Researcher: The target is the sulfurtransferase TusA: MHIDKEIDTSGLNCPLPILKAKKALNEMSSGQVLKVTATDPGAWRDFEAFARQTGNDLLMQEKTETAFVFALKRR

The starting nanobody is: EVQLLESGGGEVQPGGSLRLSCAASGFTFDEYHMSWYRQAPGKQREWVSTIDTDGDAFYAESVKGRFTISRDNAKNTLYLQMSSLRAEDTAVYYCARIDGSDDDSTSPDDFVWGQGTLVTVKP

In silico complex, binder last:
């Protein structure tokens, strides 16, 4: 999977990971892929809801030992 | 001076509704993300909802489908419509301003906070 931009929101709590992801996506072109790392337990469901609400495609949603990792395709 | 003043709190029966308001002054309201937080006795302050500068709303899982955040930029006012209230919603509710023009805000210590309004849902 090609990643065009990556942000790390580890240590941040809601709503900051979502707000940072939205800002990053707004700076990107349609079809580009943003990778987001987050540690807030709420981020798992928050990024699902965010993708649905904004129309960005959630291509990847994974757990690591220390974090969650998401890939979002800019609409 | 930047000020946030919450109102609309009170006592309500389970299943009831309340509408909270937060009057903002001293800053360009439409340039900032705005949030509601709450703090129940003996607990840490927890995030409830955020509405960003584009008007997109985000909610904590515990309140999705029951609470609606909105903003009126012409009146510099943030709202929280609460319905289907439960005893666990009892808390002091705080309005918060999050820097929407600068992506460097990383801590609630950088937010501007109101003084809070108490919501009590009777057992």
């Amino acid at each position: 999977m090609h990643i065009d931009k990556e942000i790390d929101t580890s240590g941040l709590n809601c709503p900051l990971p979502i707000l940072k992801a939205k800002k990053a996506l707004n700076e990107m072109s349609s079809g580009q892929v943003l990778k987001v790392t987050a540690t807030d337990p709420g981020a798992w469901r928050d990024f699902e809801a965010f993708a649905r609400q904004t129309g960005n495609d959630l291509l990847m949603q994974e757990k690591t030992e220390t974090a969650f990792v998401f890939a979002l395709k800019r609409r | 001076e930047v000020q946030l003043l919450e109102s609309g709190g009170g006592e309500v029966q389970p299943g009831g509704s309340l509408r909270l308001s937060c009057a903002a002054s001293g800053f360009t309201f439409d340039e900032y993300h705005m949030s509601w937080y709450r703090q129940a006795p003996g607990k840490q302050r927890e995030w409830v909802s955020t509405i960003d500068t584009d008007g997109d709303a985000f909610y904590a899982e515990s309140v999705k489908g029951r609470f609606t955040i909105s903003r009126d930029n012409a009146k510099n006012t943030l709202y929280l419509q609460m319905s289907s209230l439960r005893a666990e919603d009892t808390a002091v509710y705080y309005c918060a301003r999050i820097d929407g023009s600068d992506d460097d805000s990383t801590s609630p210590d950088d937010f501007v906070w109101g003084q809070g309004t108490l919501v009590t849902v009777k057992p």

Modeller: All structures and outcomes here are computed predictions, with no experimental confirmation.

Researcher: What does lysine in place of Thr106, in the nanobody's CDR3, do?

Modeller: The modelled interface is essentially unchanged. Threonine rests against Leu12 in a target loop, while lysine only grazes target Leu12 and Leu16. That packing seems to matter little, and the starting design remains the running best.

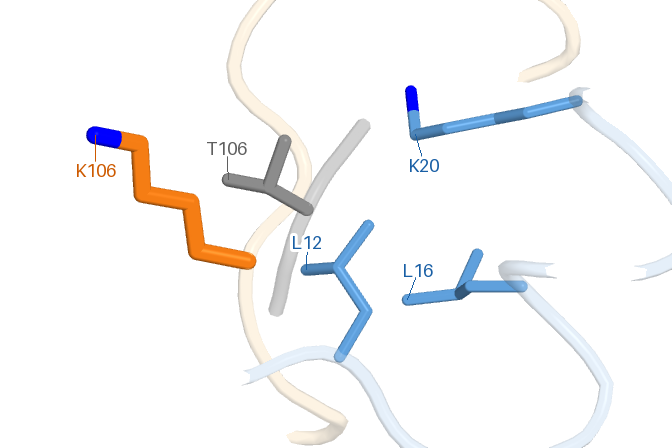
Lysine (orange) in place of Thr106 (gray), with target Leu12, Leu16 and Lys20 in blue. Here and below, any dashes link polar atoms that lie close in one sampled model; the text follows the consensus of the predictions, so the two can differ.

Researcher: And phenylalanine in place of Asp52, in CDR2?

Modeller: That is predicted to impair binding. Aspartate forms a salt bridge with Lys22 on a target helix. The ring lies against target Leu19 and Lys22 but cannot pair with the charge, which probably explains the loss. Binder His33 and Thr50 also lose their packing on target Leu19 and Pro15, respectively. Asp52 stays.

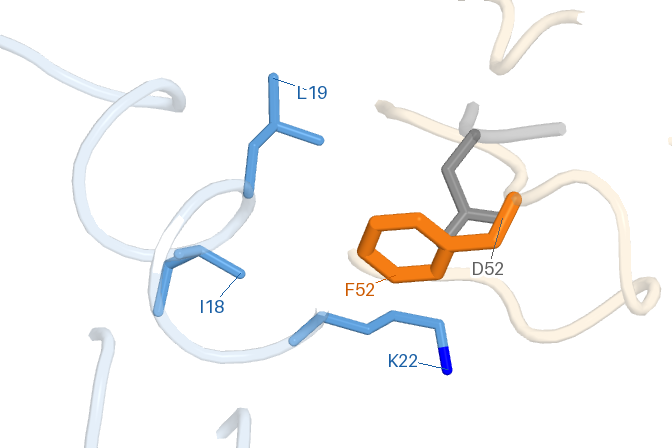
Phenylalanine in place of Asp52, with target Ile18, Leu19 and Lys22.

Researcher: What about tryptophan in place of Phe58, also in CDR2?

Modeller: The modelled interface improves, and this becomes the running best. Both rings sit against the target's helical residues Ile18 and Phe50. The larger indole may cover that hydrophobic patch more fully, though it gains no new partner and binder Asp52 stops packing against target Lys22.

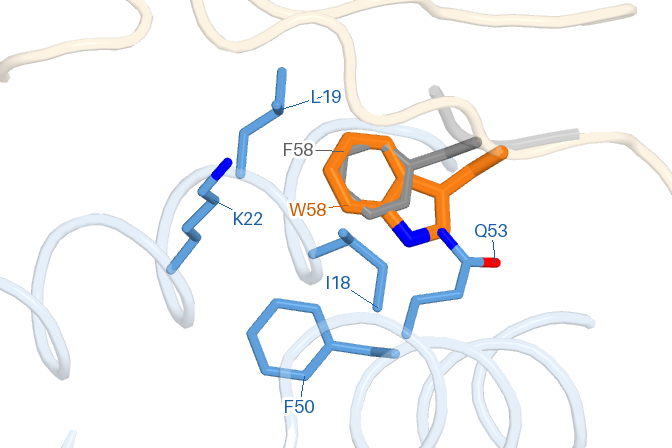
Tryptophan in place of Phe58, with target Ile18, Leu19, Lys22, Phe50 and Gln53.

Researcher: How does tyrosine in place of Trp58 compare?

Modeller: The modelled interface deteriorates, so tryptophan is kept. Tyrosine reaches the same target residues, Ile18 and Phe50, so the contacts alone don't explain the difference.

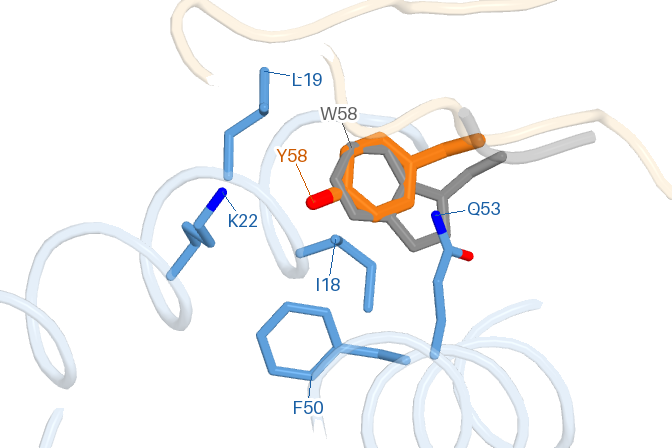
Tyrosine in place of Trp58, with target Ile18, Leu19, Lys22, Phe50 and Gln53.

Researcher: What happens in CDR2 with tyrosine in place of Asp56 and threonine in place of Ala57?

Modeller: Together they are predicted to improve binding, and both enter the running best. Position 56 trades a salt bridge with target Lys22 for packing against the target's helical Gln53 and Thr54. Position 57 keeps its backbone hydrogen bond to that glutamine. The ring's new contacts are a plausible cause, but this trial doesn't separate the edits.

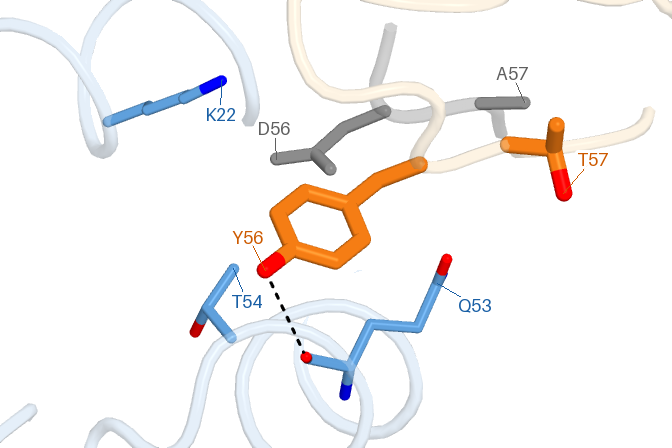
Tyrosine in place of Asp56 and threonine in place of Ala57, with target Lys22, Gln53 and Thr54.

Researcher: And aspartate in place of Tyr56, with threonine in place of Asp103 in CDR3?

Modeller: This pair is predicted to impair binding, and neither edit is kept. Asp56 recovers the salt bridge to target Lys22 but gives up target Gln53 and Thr54. Position 103 loses its backbone hydrogen bond to target Lys20 and has no lasting contact left. Either loss could be responsible, and a salt bridge gained between binder Glu61 and target Arg45 doesn't compensate.

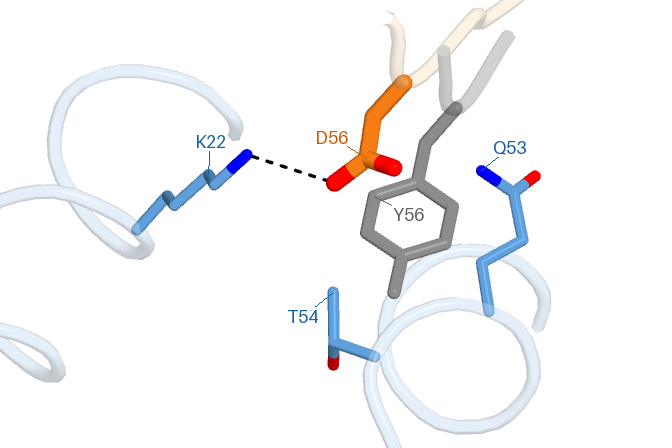
Aspartate in place of Tyr56, with target Lys22, Gln53 and Thr54.

Researcher: With Tyr56 and Thr57 now in the binder, what does tyrosine in place of Trp58 do?

Modeller: This time the modelled interface holds about level. In the running best, tryptophan also lies against target Asp46 and hydrogen bonds to its backbone. Tyrosine keeps only target Ile18 and Phe50, while binder Asp52 regains packing on target Lys22. The cost of this edit apparently depends on its neighbours. Trp58 stays.

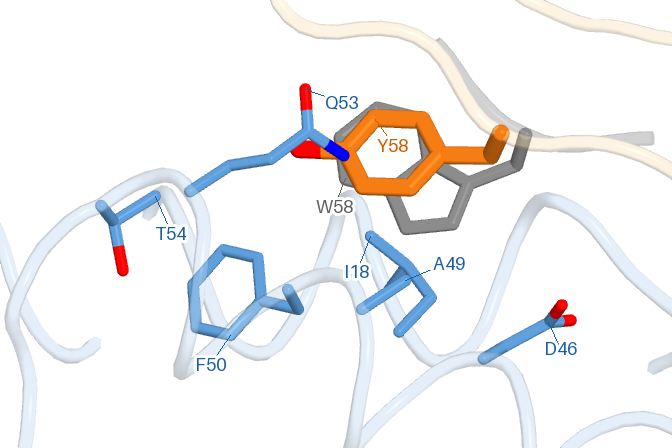
Tyrosine in place of Trp58, with target Ile18, Asp46, Ala49, Phe50, Gln53 and Thr54.

Researcher: What about leucine in place of Trp58, plus methionine in place of Ile98 in CDR3?

Modeller: Predicted binding is much the same, and neither is adopted. Leucine keeps target Ile18 but exchanges Asp46 and Phe50 for Pro15 and Leu19. Methionine reaches target Pro15 and Leu16 as well as Leu19, which isoleucine already meets. Binder Tyr56 picks up target Phe50 and hydrogen bonds to target Gln53, as binder Thr57 loses its bond there. The redistributed hydrophobic packing may offset the missing indole.

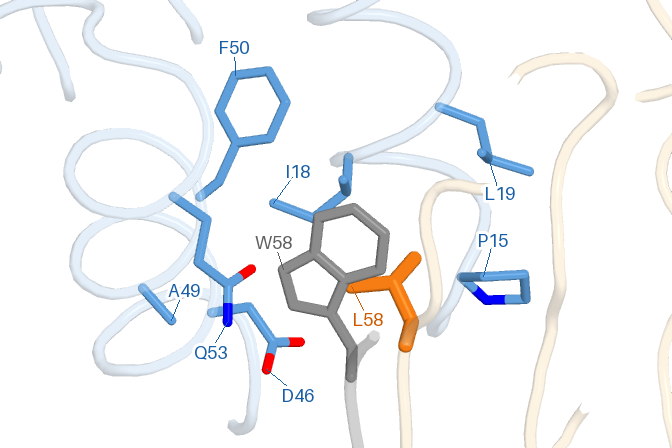
Leucine in place of Trp58, with target Pro15, Ile18, Leu19, Asp46 and Phe50.

Researcher: How does threonine in place of Tyr56 fare?

Modeller: The modelled interface deteriorates sharply. Tyrosine lies against target Gln53 and Thr54, whereas the short threonine only skims target Lys22 and Gln53. Binder Asp52 gains packing on that lysine, to little avail. This single edit shows that Tyr56 matters in the model, probably through the reach and breadth of its ring, and it stays.

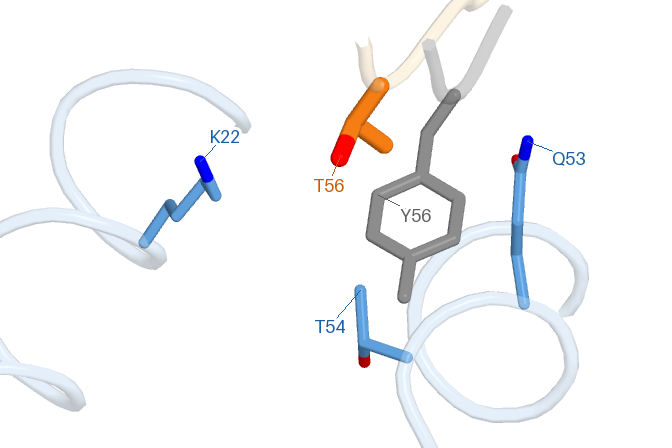
Threonine in place of Tyr56, with target Lys22, Gln53 and Thr54.

Researcher: And isoleucine in place of Trp58?

Modeller: There is little change in predicted binding, so the running best stands. Of tryptophan's target partners, isoleucine retains only Ile18. Binder Thr50, Asp52 and Tyr56 gain packing on target Leu19, Lys22 and Phe50, respectively, while binder Thr57 loses its hydrogen bond and binder Ile98 leaves target Leu19. The neighbours seem able to cover for a smaller hydrophobic side chain.

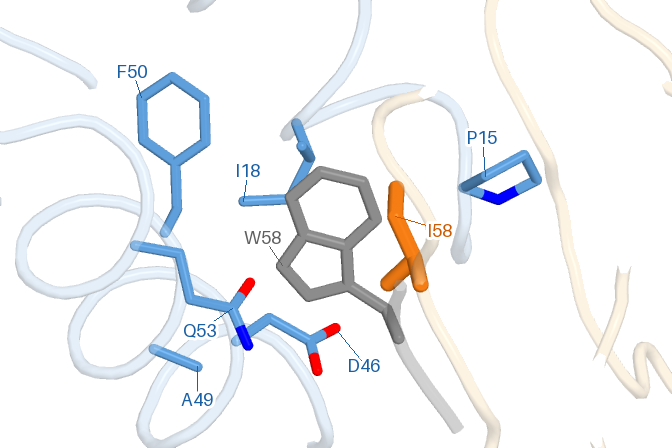
Isoleucine in place of Trp58, with target Pro15, Ile18, Asp46 and Phe50.

Researcher: What comes of tryptophan in place of Ser35, in CDR1?

Modeller: It is predicted to impair binding severely, and serine is retained. Serine scarcely reaches target Pro15. Tryptophan presses against target Pro15 and Leu19, and the binder shifts position. Binder Trp58 leaves target Phe50 and meets Cys14, Pro15 and Leu19, while binder Thr57 and Ile98 lose their contacts with target Gln53 and Leu19. There is probably no room for such bulk in the original arrangement.

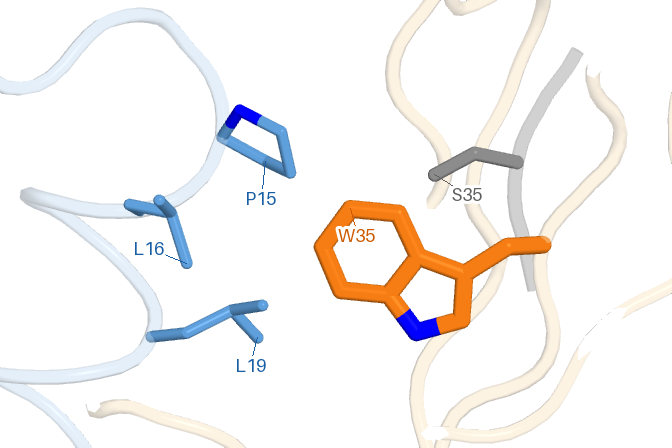
Tryptophan in place of Ser35, with target Pro15, Leu16 and Leu19.

Researcher: What about serine in place of Tyr56, with glutamate in place of Ser105 in CDR3?

Modeller: The modelled interface deteriorates, and both are dropped. Ser56 hydrogen bonds to target Lys22 but lacks the ring's packing on target Gln53 and Thr54, although binder Trp58 now meets that glutamine. Position 105 goes from brushing target Lys20 to having no stable contact. Losing tyrosine fits the earlier trials, but glutamate may contribute too.

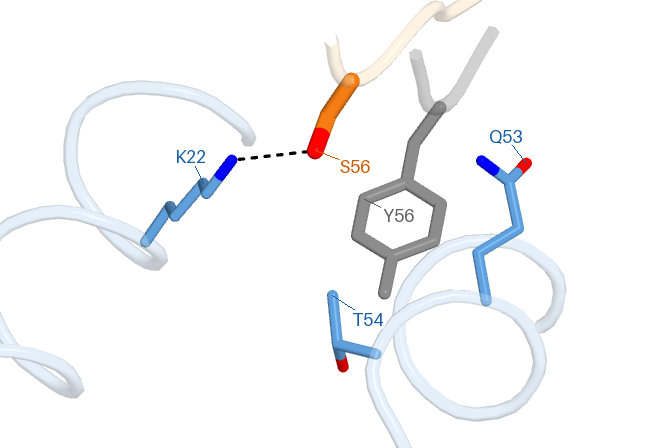
Serine in place of Tyr56, with target Lys22, Gln53 and Thr54.

Researcher: And proline in place of Asp104, in CDR3?

Modeller: Predicted binding hardly moves, so aspartate stays. Either residue only grazes target Lys20. Binder Ser101 gains a backbone hydrogen bond to that lysine without evident benefit. The acidic side chain at 104 appears dispensable.

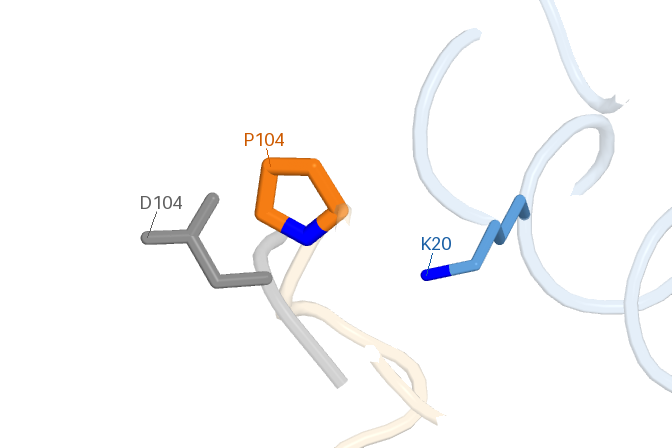
Proline in place of Asp104, with target Lys20.

Researcher: In the same loop, what do phenylalanine in place of Ser107 and tyrosine in place of Phe111 do?

Modeller: They are predicted to impair binding and aren't carried forward. Position 107 goes from a glancing contact with target Leu16 to packing on target Leu12. However, binder Phe111 sits against Leu16, while tyrosine only skims it and target Pro15. A hydroxyl may suit that nonpolar spot poorly, though neither edit is tested alone.

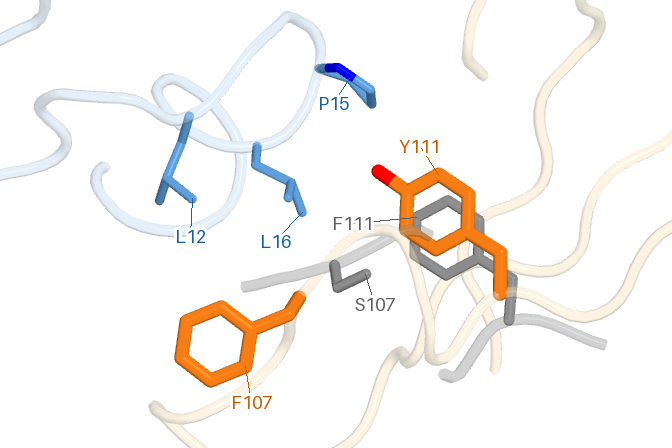
Tyrosine in place of Phe111 and phenylalanine in place of Ser107, with target Leu12, Pro15 and Leu16.

Researcher: How does valine in place of Ser105 fare?

Modeller: The modelled interface improves, and valine joins the running best. Where serine only brushes target Lys20, valine hydrogen bonds to it through its own backbone. Binder Asp52 also gains packing on target Lys22. Since the new bond uses the main chain, the branched side chain may act indirectly, by shaping CDR3.

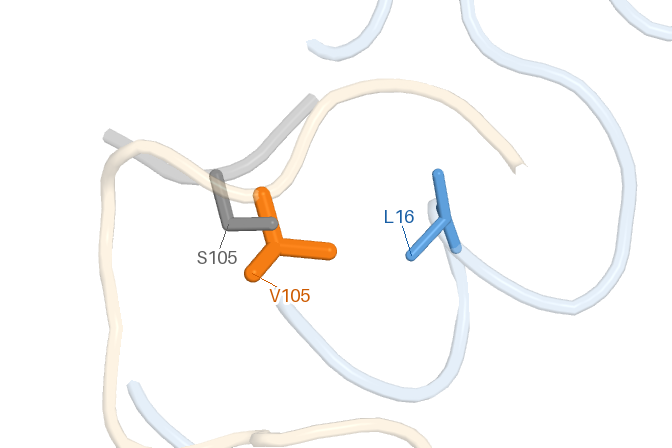
Valine in place of Ser105, with target Leu16.

Researcher: Back in CDR2, what about tyrosine in place of Asp52?

Modeller: The modelled interface deteriorates greatly, so Asp52 remains. Tyrosine lies against target Leu19 and Lys22 and hydrogen bonds to the leucine's backbone, but the salt bridge is gone. Binder Tyr56 and Trp58 gain packing, yet the hydrogen bonds from binder Thr57 and Trp58 to target Gln53 and Asp46 disappear. As with phenylalanine, a ring seems a poor substitute for a compact negative charge here.

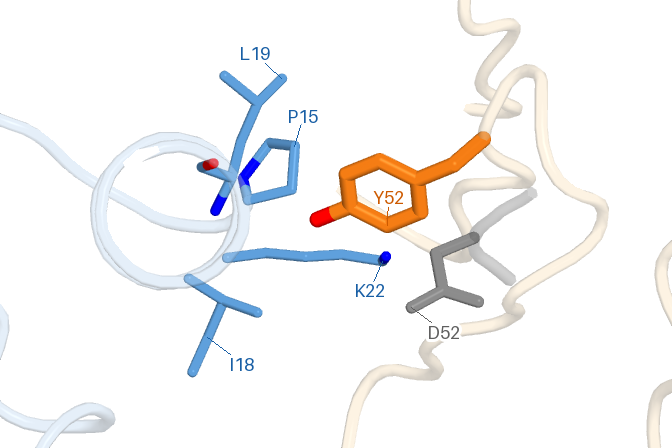
Tyrosine in place of Asp52, with target Pro15, Ile18, Leu19 and Lys22.

Researcher: And proline in place of Trp58, together with threonine in place of Val105?

Modeller: The combination is predicted to impair binding and is set aside. Threonine preserves the backbone bond to target Lys20, while proline keeps target Ile18 but loses Asp46 and Phe50. Binder Tyr56 gains packing on target Lys22 and Phe50, but binder Asp52 loses packing and Thr57 its hydrogen bond. Isoleucine at 58 tolerates similar losses, so proline's backbone constraint or the edit at 105 may be responsible.

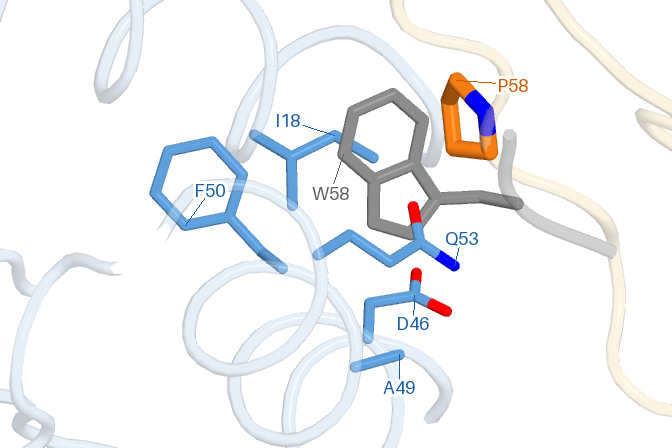
Proline in place of Trp58, with target Ile18, Asp46, Ala49, Phe50 and Gln53.

Researcher: What does glutamate in place of Val105 do?

Modeller: With it the modelled interface deteriorates, and valine stays. Glutamate loses the backbone bond to target Lys20 and finds no steady partner, despite the target's lysines. Binder Asp103 also loses a salt bridge with target Lys23. New contacts from binder Ser101 to target Lys20 and binder Thr106 to target Leu16 suggest that the loop settles differently, and less favourably.

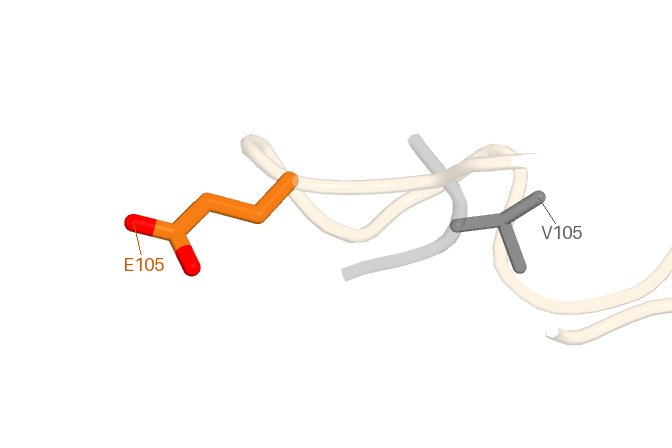
Glutamate in place of Val105, with the old binder laid onto the new pose and no target residue near enough to draw.

Researcher: Which design is best overall?

Modeller: The one carrying Tyr56, Thr57, Trp58 and Val105. Its interface is confidently predicted, and the edits together are predicted to improve binding greatly over the start.

Its sequence is: EVQLLESGGGEVQPGGSLRLSCAASGFTFDEYHMSWYRQAPGKQREWVSTIDTDGYTWYAESVKGRFTISRDNAKNTLYLQMSSLRAEDTAVYYCARIDGSDDDVTSPDDFVWGQGTLVTVKP

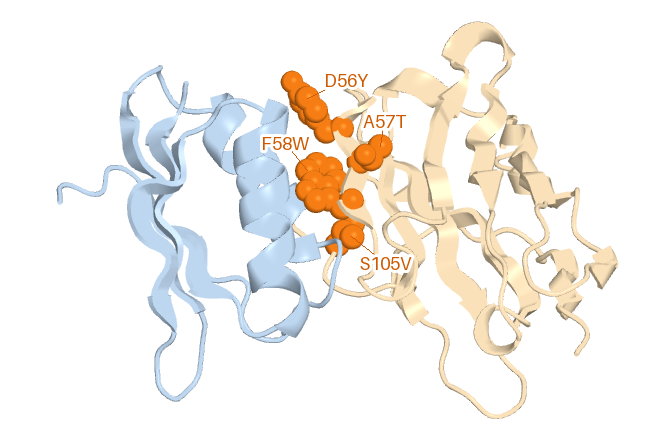
The whole final complex, with the target pale blue, the binder pale orange and side chains that differ from the start as orange spheres.

Researcher: What does this target want from a binder?

Modeller: The predictions favour a CDR2 that combines charge pairing with broad packing on the target's helices. Binder Asp52 and Asp54 pair with target Lys22, Tyr56 covers target Gln53 and Thr54, and the backbone of Thr57 bonds to that glutamine. Position 58 suits a hydrophobic side chain against target Ile18. Tryptophan is favoured at first, though tyrosine and isoleucine do about as well once Tyr56 and Thr57 are present.

In CDR3, they favour valine at 105, with the backbones of 103 and 105 bonding to target Lys20 and Asp103 pairing with target Lys23. Binder His33, Trp47, Thr50, Ile98 and Phe111 cover the target's nonpolar Cys14, Pro15, Leu16 and Leu19, though none is edited alone.

The predictions disfavour aromatic rings at binder position 52, short polar residues at 56, tryptophan's bulk at 35 and glutamate at 105. Proline at 58, phenylalanine at 107 and tyrosine at 111 also warrant caution, though that evidence comes only from paired edits.